Student: A tyrosine sits on a strand beside a greasy helix in this target, a DUF2493 domain-containing protein from Runella. Its sequence is MRTAIIGTRTANTKHYTQLCKMCDVLATLGGITEVISGGASGADALAERYAKENGLKITVIPADWKTHGKAAGPMRNTEIIEACDQVVALWDGKSTGTADTIRKAKQAGKQVYILRYDETPKVGEQMTLF

The starting minibinder, 67 residues long, is QDSDDDQRETFALIMSLMYEKFKQASPKKKKKLKKLMKEFYKFVKKETGDKELLKELKAKLEEVEAD

Co-folded model of the target and the binder:
Amino acid sequence: MRTAIIGTRTANTKHYTQLCKMCDVLATLGGITEVISGGASGADALAERYAKENGLKITVIPADWKTHGKAAGPMRNTEIIEACDQVVALWDGKSTGTADTIRKAKQAGKQVYILRYDETPKVGEQMTLF
Amino acid sequence: QDSDDDQRETFALIMSLMYEKFKQASPKKKKKLKKLMKEFYKFVKKETGDKELLKELKAKLEEVEAD
């Protein structure tokens, strides 16, 4: 399956273990032939790392901000969904860009697997940082 | 849509997919899938405190262990 790995720009190395576990199970269930990344930081960087470490084909679809301005992100997300068979999302529950891509995948009838990670409660529930 | 509900749905779906493959598998593949289902249950238990989900996943695991 061509697998888009998407998510929030705040995803980091500690989330990589979670991503690997999910993707390894999916590889056993239906196979992974290709990883598709948006080329940004966070989840996109972890996607490219996973493909490299597992010898998978990688396709990078970056946003063209110079050409499309504020429309570049949404347009790139549509291209990612058109290029994949399934989606894995690393999501903090807040990123609207990630929410947009998830919604588009569901509307296109593509399976979405969501890993929620906990960066948000530190701001709202543990206010000692401010 | 609550993002915690999305993750719950993901974990439930993956366990269900492994369960469906187990039912159709050869004896050798059944042993491999049972091990994978056990490891996935342990992974989910570390990721969430959702007791209702864990009960649901454990029930699937118990069905394959009894087969």

How do they meet?

Tutor: Binder helix 1 crosses that tyrosine, Tyr113, and the target helix bearing Met22, Val25 and Leu29, which binder helix 2 also touches. Every structure and outcome here is computed, with no binder made or tested. Each round edits the parent, the best design so far. Edited residues are the binder's, and their partners are the target's.

Student: Round 1 is Ile14Arg + Lys21Arg + Glu47Ser. Ile14 touches Met22, Leu26 and Tyr113, binder Lys21 holds Leu29, and Glu47 hydrogen-bonds to Gln18.

Tutor: This is predicted to be very harmful, and no reliable pose emerges. Burying arginine's charge in a greasy patch is a plausible cause.

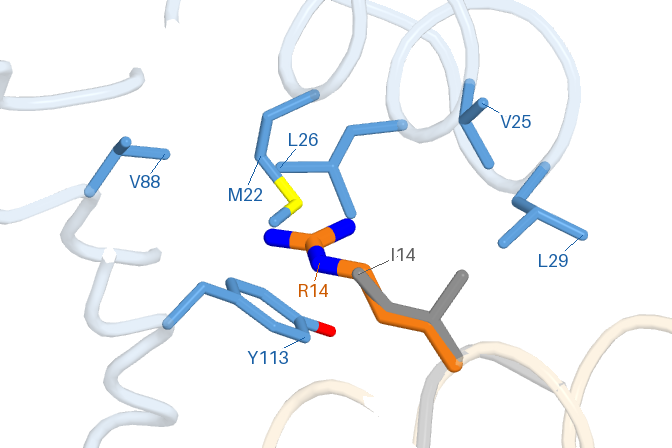
Ile14Arg overlaid on the parent's pose near Met22, Leu26 and Tyr113, with the old side chain gray, the new orange and target residues blue. Here and below, any dashes link polar atoms that lie close in one sampled model; some don't hold up in repeat predictions, and the text doesn't count them.

Student: And Leu17Gln + Met18Ile? Both old residues touch Leu29, and Met18 also reaches Val25.

Tutor: We expect a stronger binder, which becomes the parent. Ile18 keeps Leu29, while Gln17 hydrogen-bonds to Tyr113, perhaps suiting its polar hydroxyl better than leucine does.

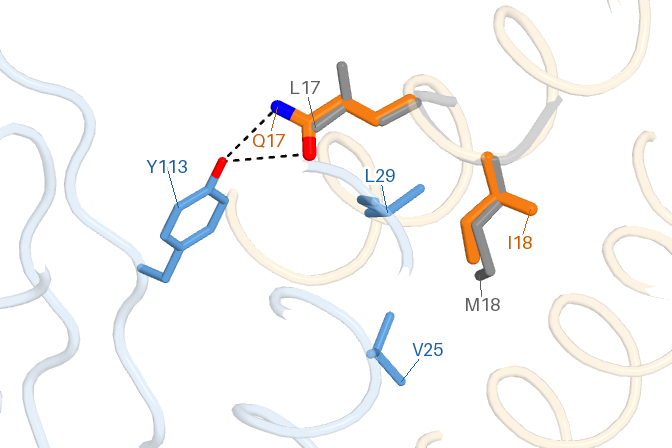
Leu17Gln + Met18Ile beside Val25, Leu29 and Tyr113.

Student: Next is Gln7Glu + Phe43Gly. Gln7 bonds to Arg116's backbone, and Phe43 rests against Gln18 and target Lys21.

Tutor: A much weaker binder is expected. Glu7 keeps its bond, but Gly43 touches nothing and Glu47 loses Gln18. Removing the ring probably unseats helix 2.

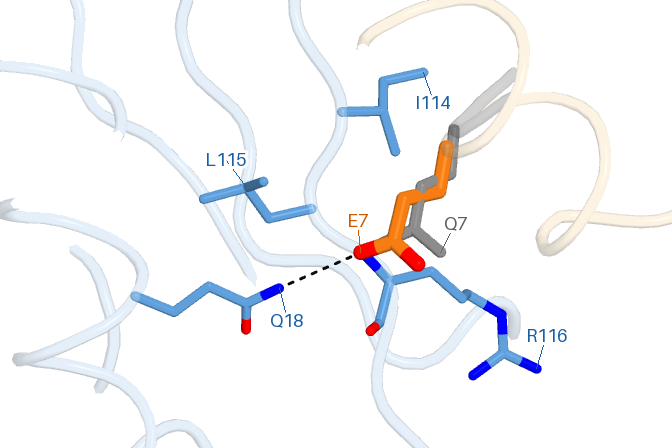
Gln7Glu near Ile114, Leu115 and Arg116.

Student: What about Asp4Glu + Leu13Thr + Lys21Gln? Asp4 pairs with Arg116, Leu13 covers Gln111 and Tyr113, and binder Lys21 bonds to Leu29's backbone.

Tutor: Together they are predicted to be helpful, and they carry forward. Gln21 keeps the bond and binder Phe43 gains Leu115, yet Glu4 loses the salt bridge and Thr13 only grazes its neighbours. The contacts hardly explain the gain.

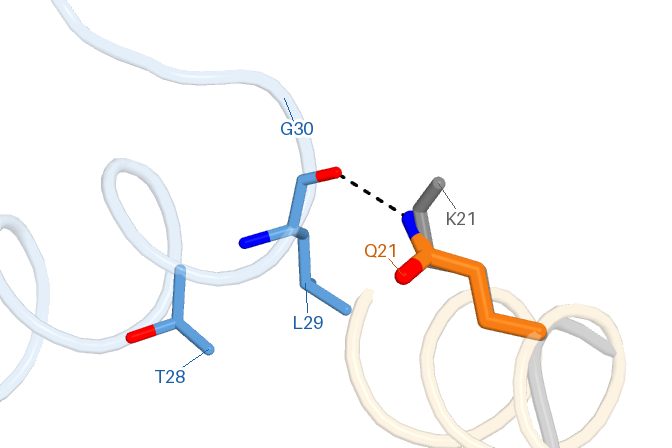
Lys21Gln beside Thr28, Leu29 and Gly30.

Student: Round 5 is Ser3Thr + Thr13Asn + Phe40Leu + Phe43Gln. Ser3 contacts Trp91 and Arg116, Thr13 brushes Tyr113, and the phenylalanines meet the target helix.

Tutor: The prediction is a far weaker binder. Asn13 bonds to Gln111, but Thr3 loses Trp91, Leu40 loses Val25 and Gln43 makes scant contact. Lost aromatic packing may dominate.

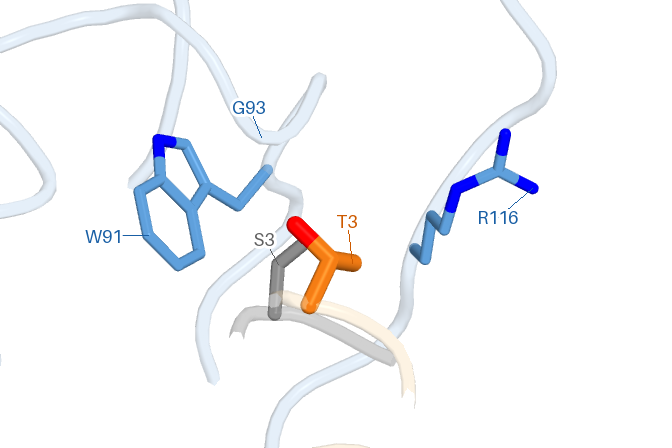
Ser3Thr near Trp91, Gly93 and Arg116.

Student: Then Thr13Trp + Leu36Ala + Phe43Ala + Glu47Ala? Thr13 touches little, while the others span Gln18 to Thr28.

Tutor: That is predicted to be severely harmful, with no trustworthy pose. Three alanines presumably strip away helix 2's grip.

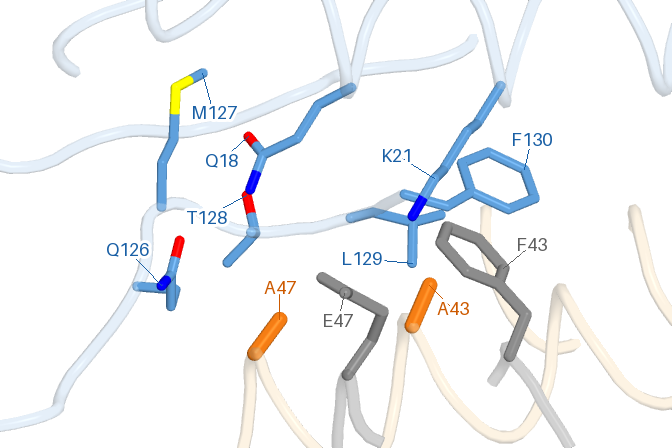
Phe43Ala + Glu47Ala with target Gln18, Lys21 and residues Gln126 to Phe130.

Student: How about Gln7Val + Gln17Arg, where the glutamines bond to Arg116 and Tyr113?

Tutor: They are predicted to be harmless but no better, so the parent stays. Val7 trades its bond for packing on Ile114 and Arg116. Arg17 still bonds to Tyr113 and touches Leu29, so the contacts may balance.

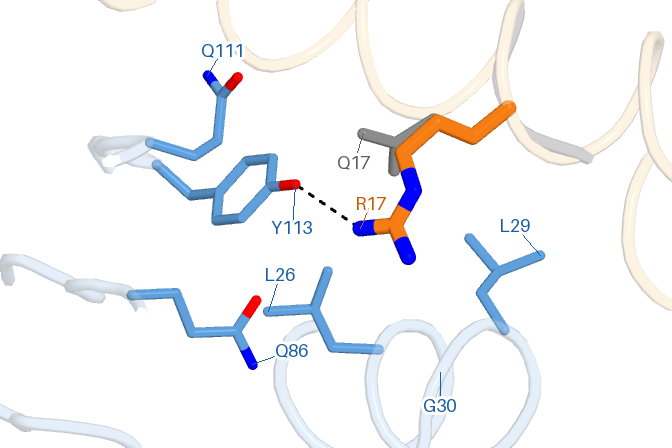
Gln17Arg near Leu29, Gln111 and Tyr113.

Student: Round 8 is Gln7Ser + Phe40Trp + Phe43Leu + Lys46Arg. Gln7 holds Arg116, Phe40 touches Val25, and Phe43 and Lys46 sit by target Lys21.

Tutor: Expect a much weaker binder. Ser7 keeps the backbone bond and Trp40 adds Met22, but Leu43 retains only Lys21. Binder Ser3 and Asp6 also lose hydrogen-bond and salt-bridge partners, suggesting both helices loosen.

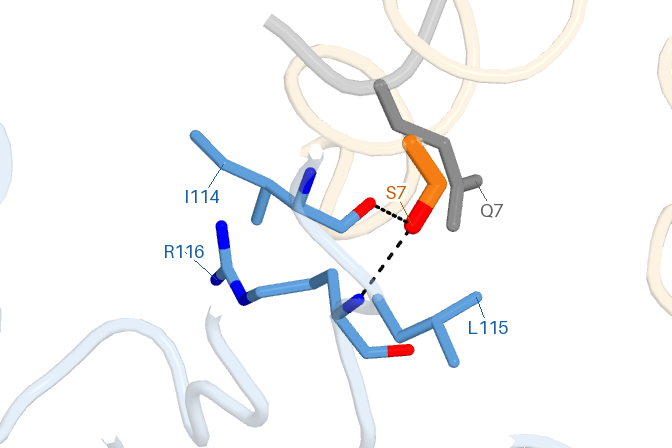
Gln7Ser beside Ile114, Leu115 and Arg116.

Student: And Ile14Tyr + Gln21Glu? Ile14 nestles among Met22, Leu26 and Tyr113, and Gln21 bonds to Leu29's backbone.

Tutor: Great harm is predicted, and the pose is uncertain. Tyrosine may be too bulky there, and glutamate cannot normally donate a hydrogen bond to a backbone carbonyl.

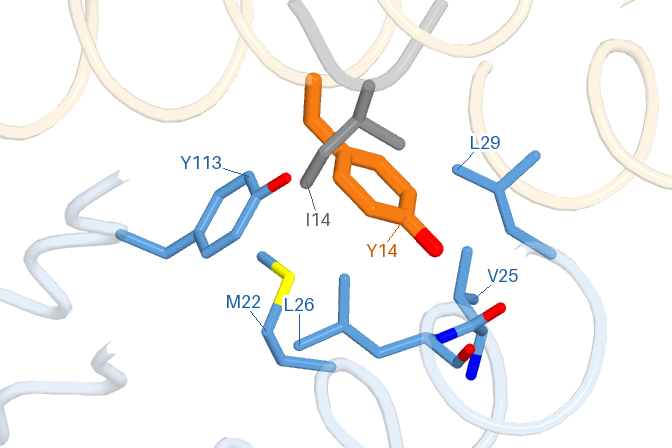
Ile14Tyr among Met22, Leu26 and Tyr113.

Student: Now Ser3Gln + Gln7Arg + Lys46Glu. Ser3 touches Trp91, it and Gln7 bond to Arg116, and Lys46 faces target Lys21's like charge.

Tutor: This is expected to be a weaker binder, although Glu46 forms a salt bridge with Lys21 and Gln3 bonds to Gly93. Losing Trp91 and placing Arg7 against positive Arg116 may outweigh those gains.

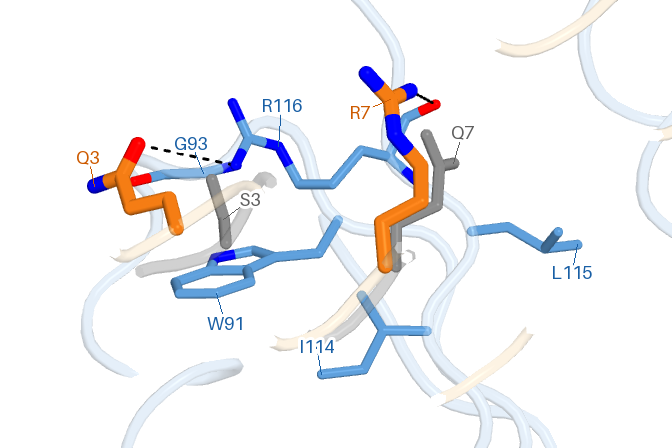
Ser3Gln + Gln7Arg near Trp91, Gly93 and Arg116.

Student: What of Ser3Pro + Ile18Met? Ser3 bonds to Arg116, and Ile18 leans on Leu29.

Tutor: The pair is predicted to be harmful. Met18 regains Val25, and Pro3 touches Trp91, Gly93 and Arg116 but cannot make serine's hydrogen bond. Either edit could be responsible.

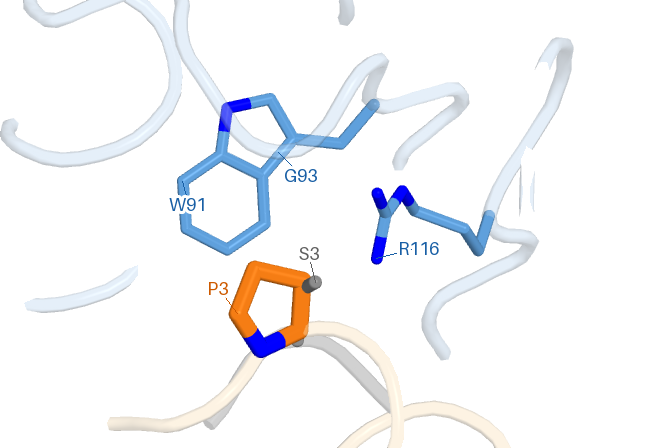
Ser3Pro beside Trp91, Gly93 and Arg116.

Student: Round 12 is Thr10Val + Gln17Trp + Gln21Val + Phe43Tyr. The first three hydrogen-bond to Ile114, Tyr113 and Leu29, and Phe43 reaches Leu115.

Tutor: A far weaker binder is expected, without a dependable pose. Replacing three polar anchors at once is a likely reason.

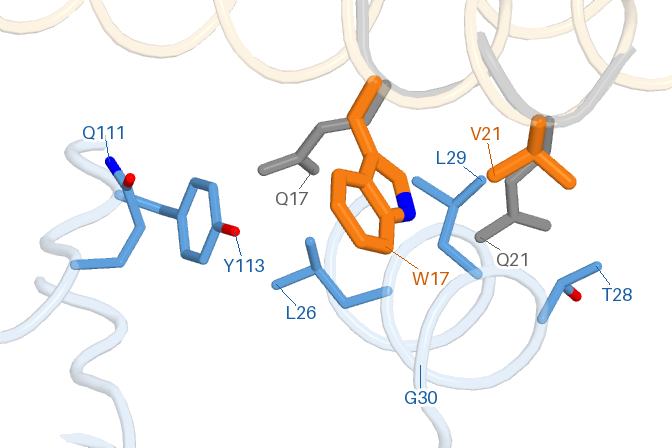
Gln17Trp + Gln21Val overlaid on the parent's pose near Leu29 and Tyr113.

Student: And Asp6Met + Ile14Val? Asp6 pairs with Lys106 and touches Ile114, while Ile14 meets Met22, Leu26 and Tyr113.

Tutor: These are predicted to be helpful and enter the parent. Met6 keeps Ile114 without the salt bridge, and Val14 gives up Leu26. Binder Phe11 and Phe40 gain Met22, so smaller valine may let the helices settle closer.

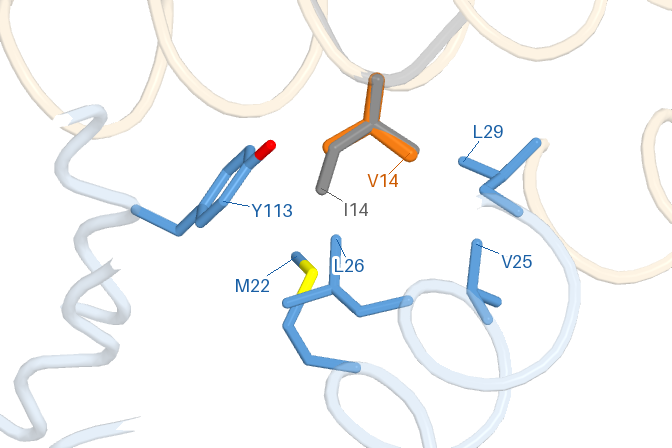
Ile14Val among Met22, Leu26 and Tyr113.

Student: Next, Ser3Leu + Phe11Ser. Ser3 bonds to Arg116, and Phe11 covers Met22 and Leu115.

Tutor: We expect a much weaker binder. Leu3 adds packing around Trp91 but forfeits the bond, and Ser11 loses target contact. The missing ring probably leaves a hydrophobic gap.

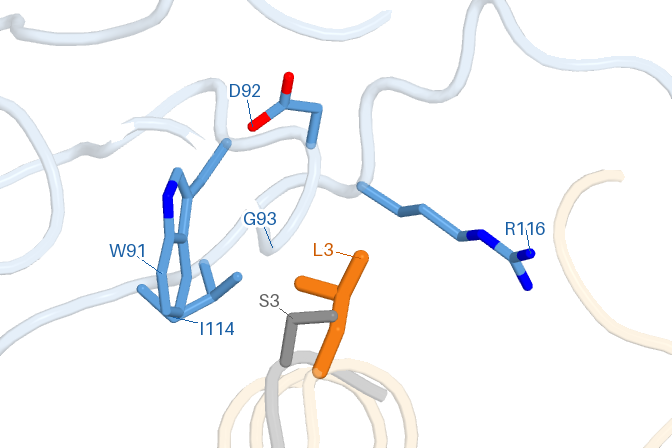
Ser3Leu near Trp91, Asp92, Gly93 and Arg116.

Student: Then Thr10Ile + Phe43Glu? Thr10 bonds to Ile114's backbone, and Phe43 contacts Gln18, target Lys21 and Leu115.

Tutor: That is predicted to be very harmful. The binder shifts pose, putting Ile10 against the target helix, with Glu43 just skimming Thr28. Losing the hydroxyl and the ring may remove what keeps it aligned.

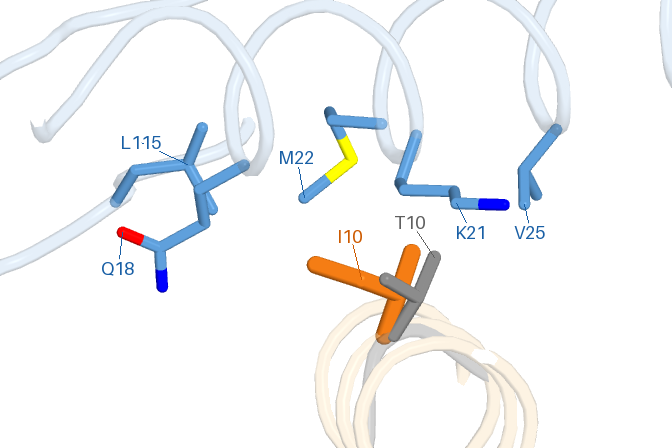
Thr10Ile, with the old binder overlaid on the new pose, near target Lys21, Met22 and Val25.

Student: Round 16 is Asp5Glu + Gln7Val + Lys55Ala. Only Gln7 has a steady partner, Arg116.

Tutor: The set is predicted to be harmless, with no gain, and the parent stands. Val7 again swaps a hydrogen bond for packing on Ile114 and Arg116, apparently an even trade.

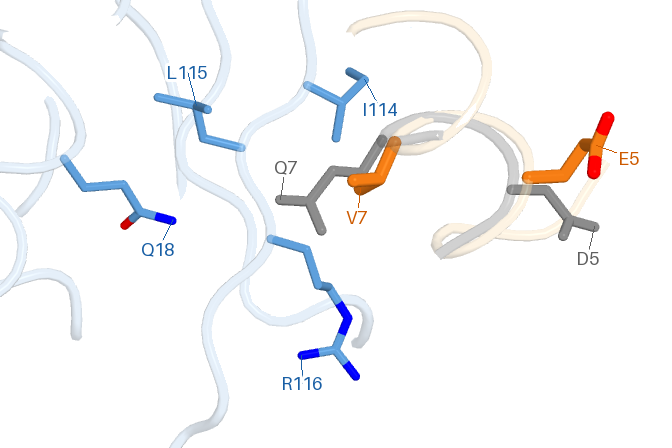
Asp5Glu + Gln7Val with Ile114, Leu115 and Arg116.

Student: And Gln7Val + Met37Ala + Val44Ala + Glu56Phe? Gln7 holds Arg116, while the others have no steady target contact.

Tutor: This is expected to be a stronger binder and is kept. Val7 packs as before, binder Glu9 pairs with Lys106, Leu36 gains Leu29, and Phe43 gains Met22. Since earlier Val7 rounds were neutral, the other edits may help by repacking the binder's helices, though none is isolated.

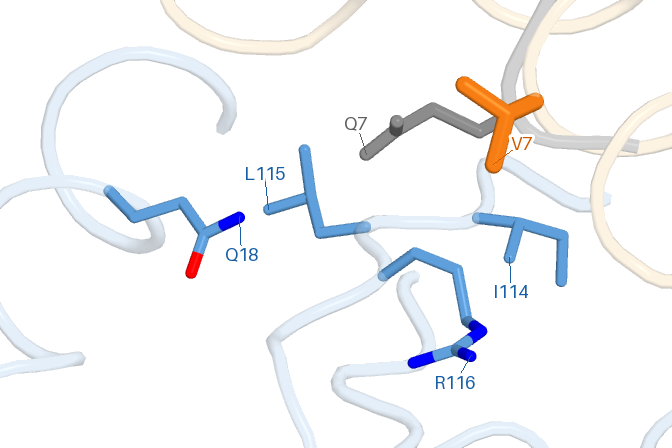
Gln7Val beside Ile114, Leu115 and Arg116.

Student: Which design is best overall?

Tutor: That one, combining rounds 2, 4, 13 and 17. It has a confidently modelled interface and is expected to be a far stronger binder than the start: QDSEDMVRETFATVMSQIYEQFKQASPKKKKKLKKLAKEFYKFAKKETGDKELLKFLKAKLEEVEAD

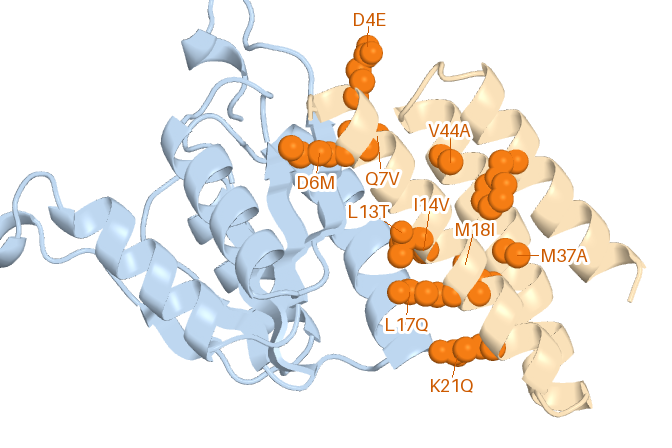
The final complex, with the target pale blue, the binder pale orange and changed side chains as orange spheres.

Student: So what does this target want?

Tutor: The predictions favor a hydrophobic centre: binder Phe11, Phe40 and Phe43 around Met22, a compact branched residue at 14, and Ile18 and Leu36 against Leu29. Around it they favor hydrogen bonds from Ser3 to Arg116, Thr10 to Ile114's backbone, Gln17 to Tyr113, Gln21 to Leu29's backbone and Glu47 to Gln18. Methionine at 6 and valine at 7 suit Ile114.

They disfavor bulk or charge at 14, losing the ring at 11, and replacing Ser3, Thr10 or Phe43. Those edits always came with others, so individual blame remains an inference.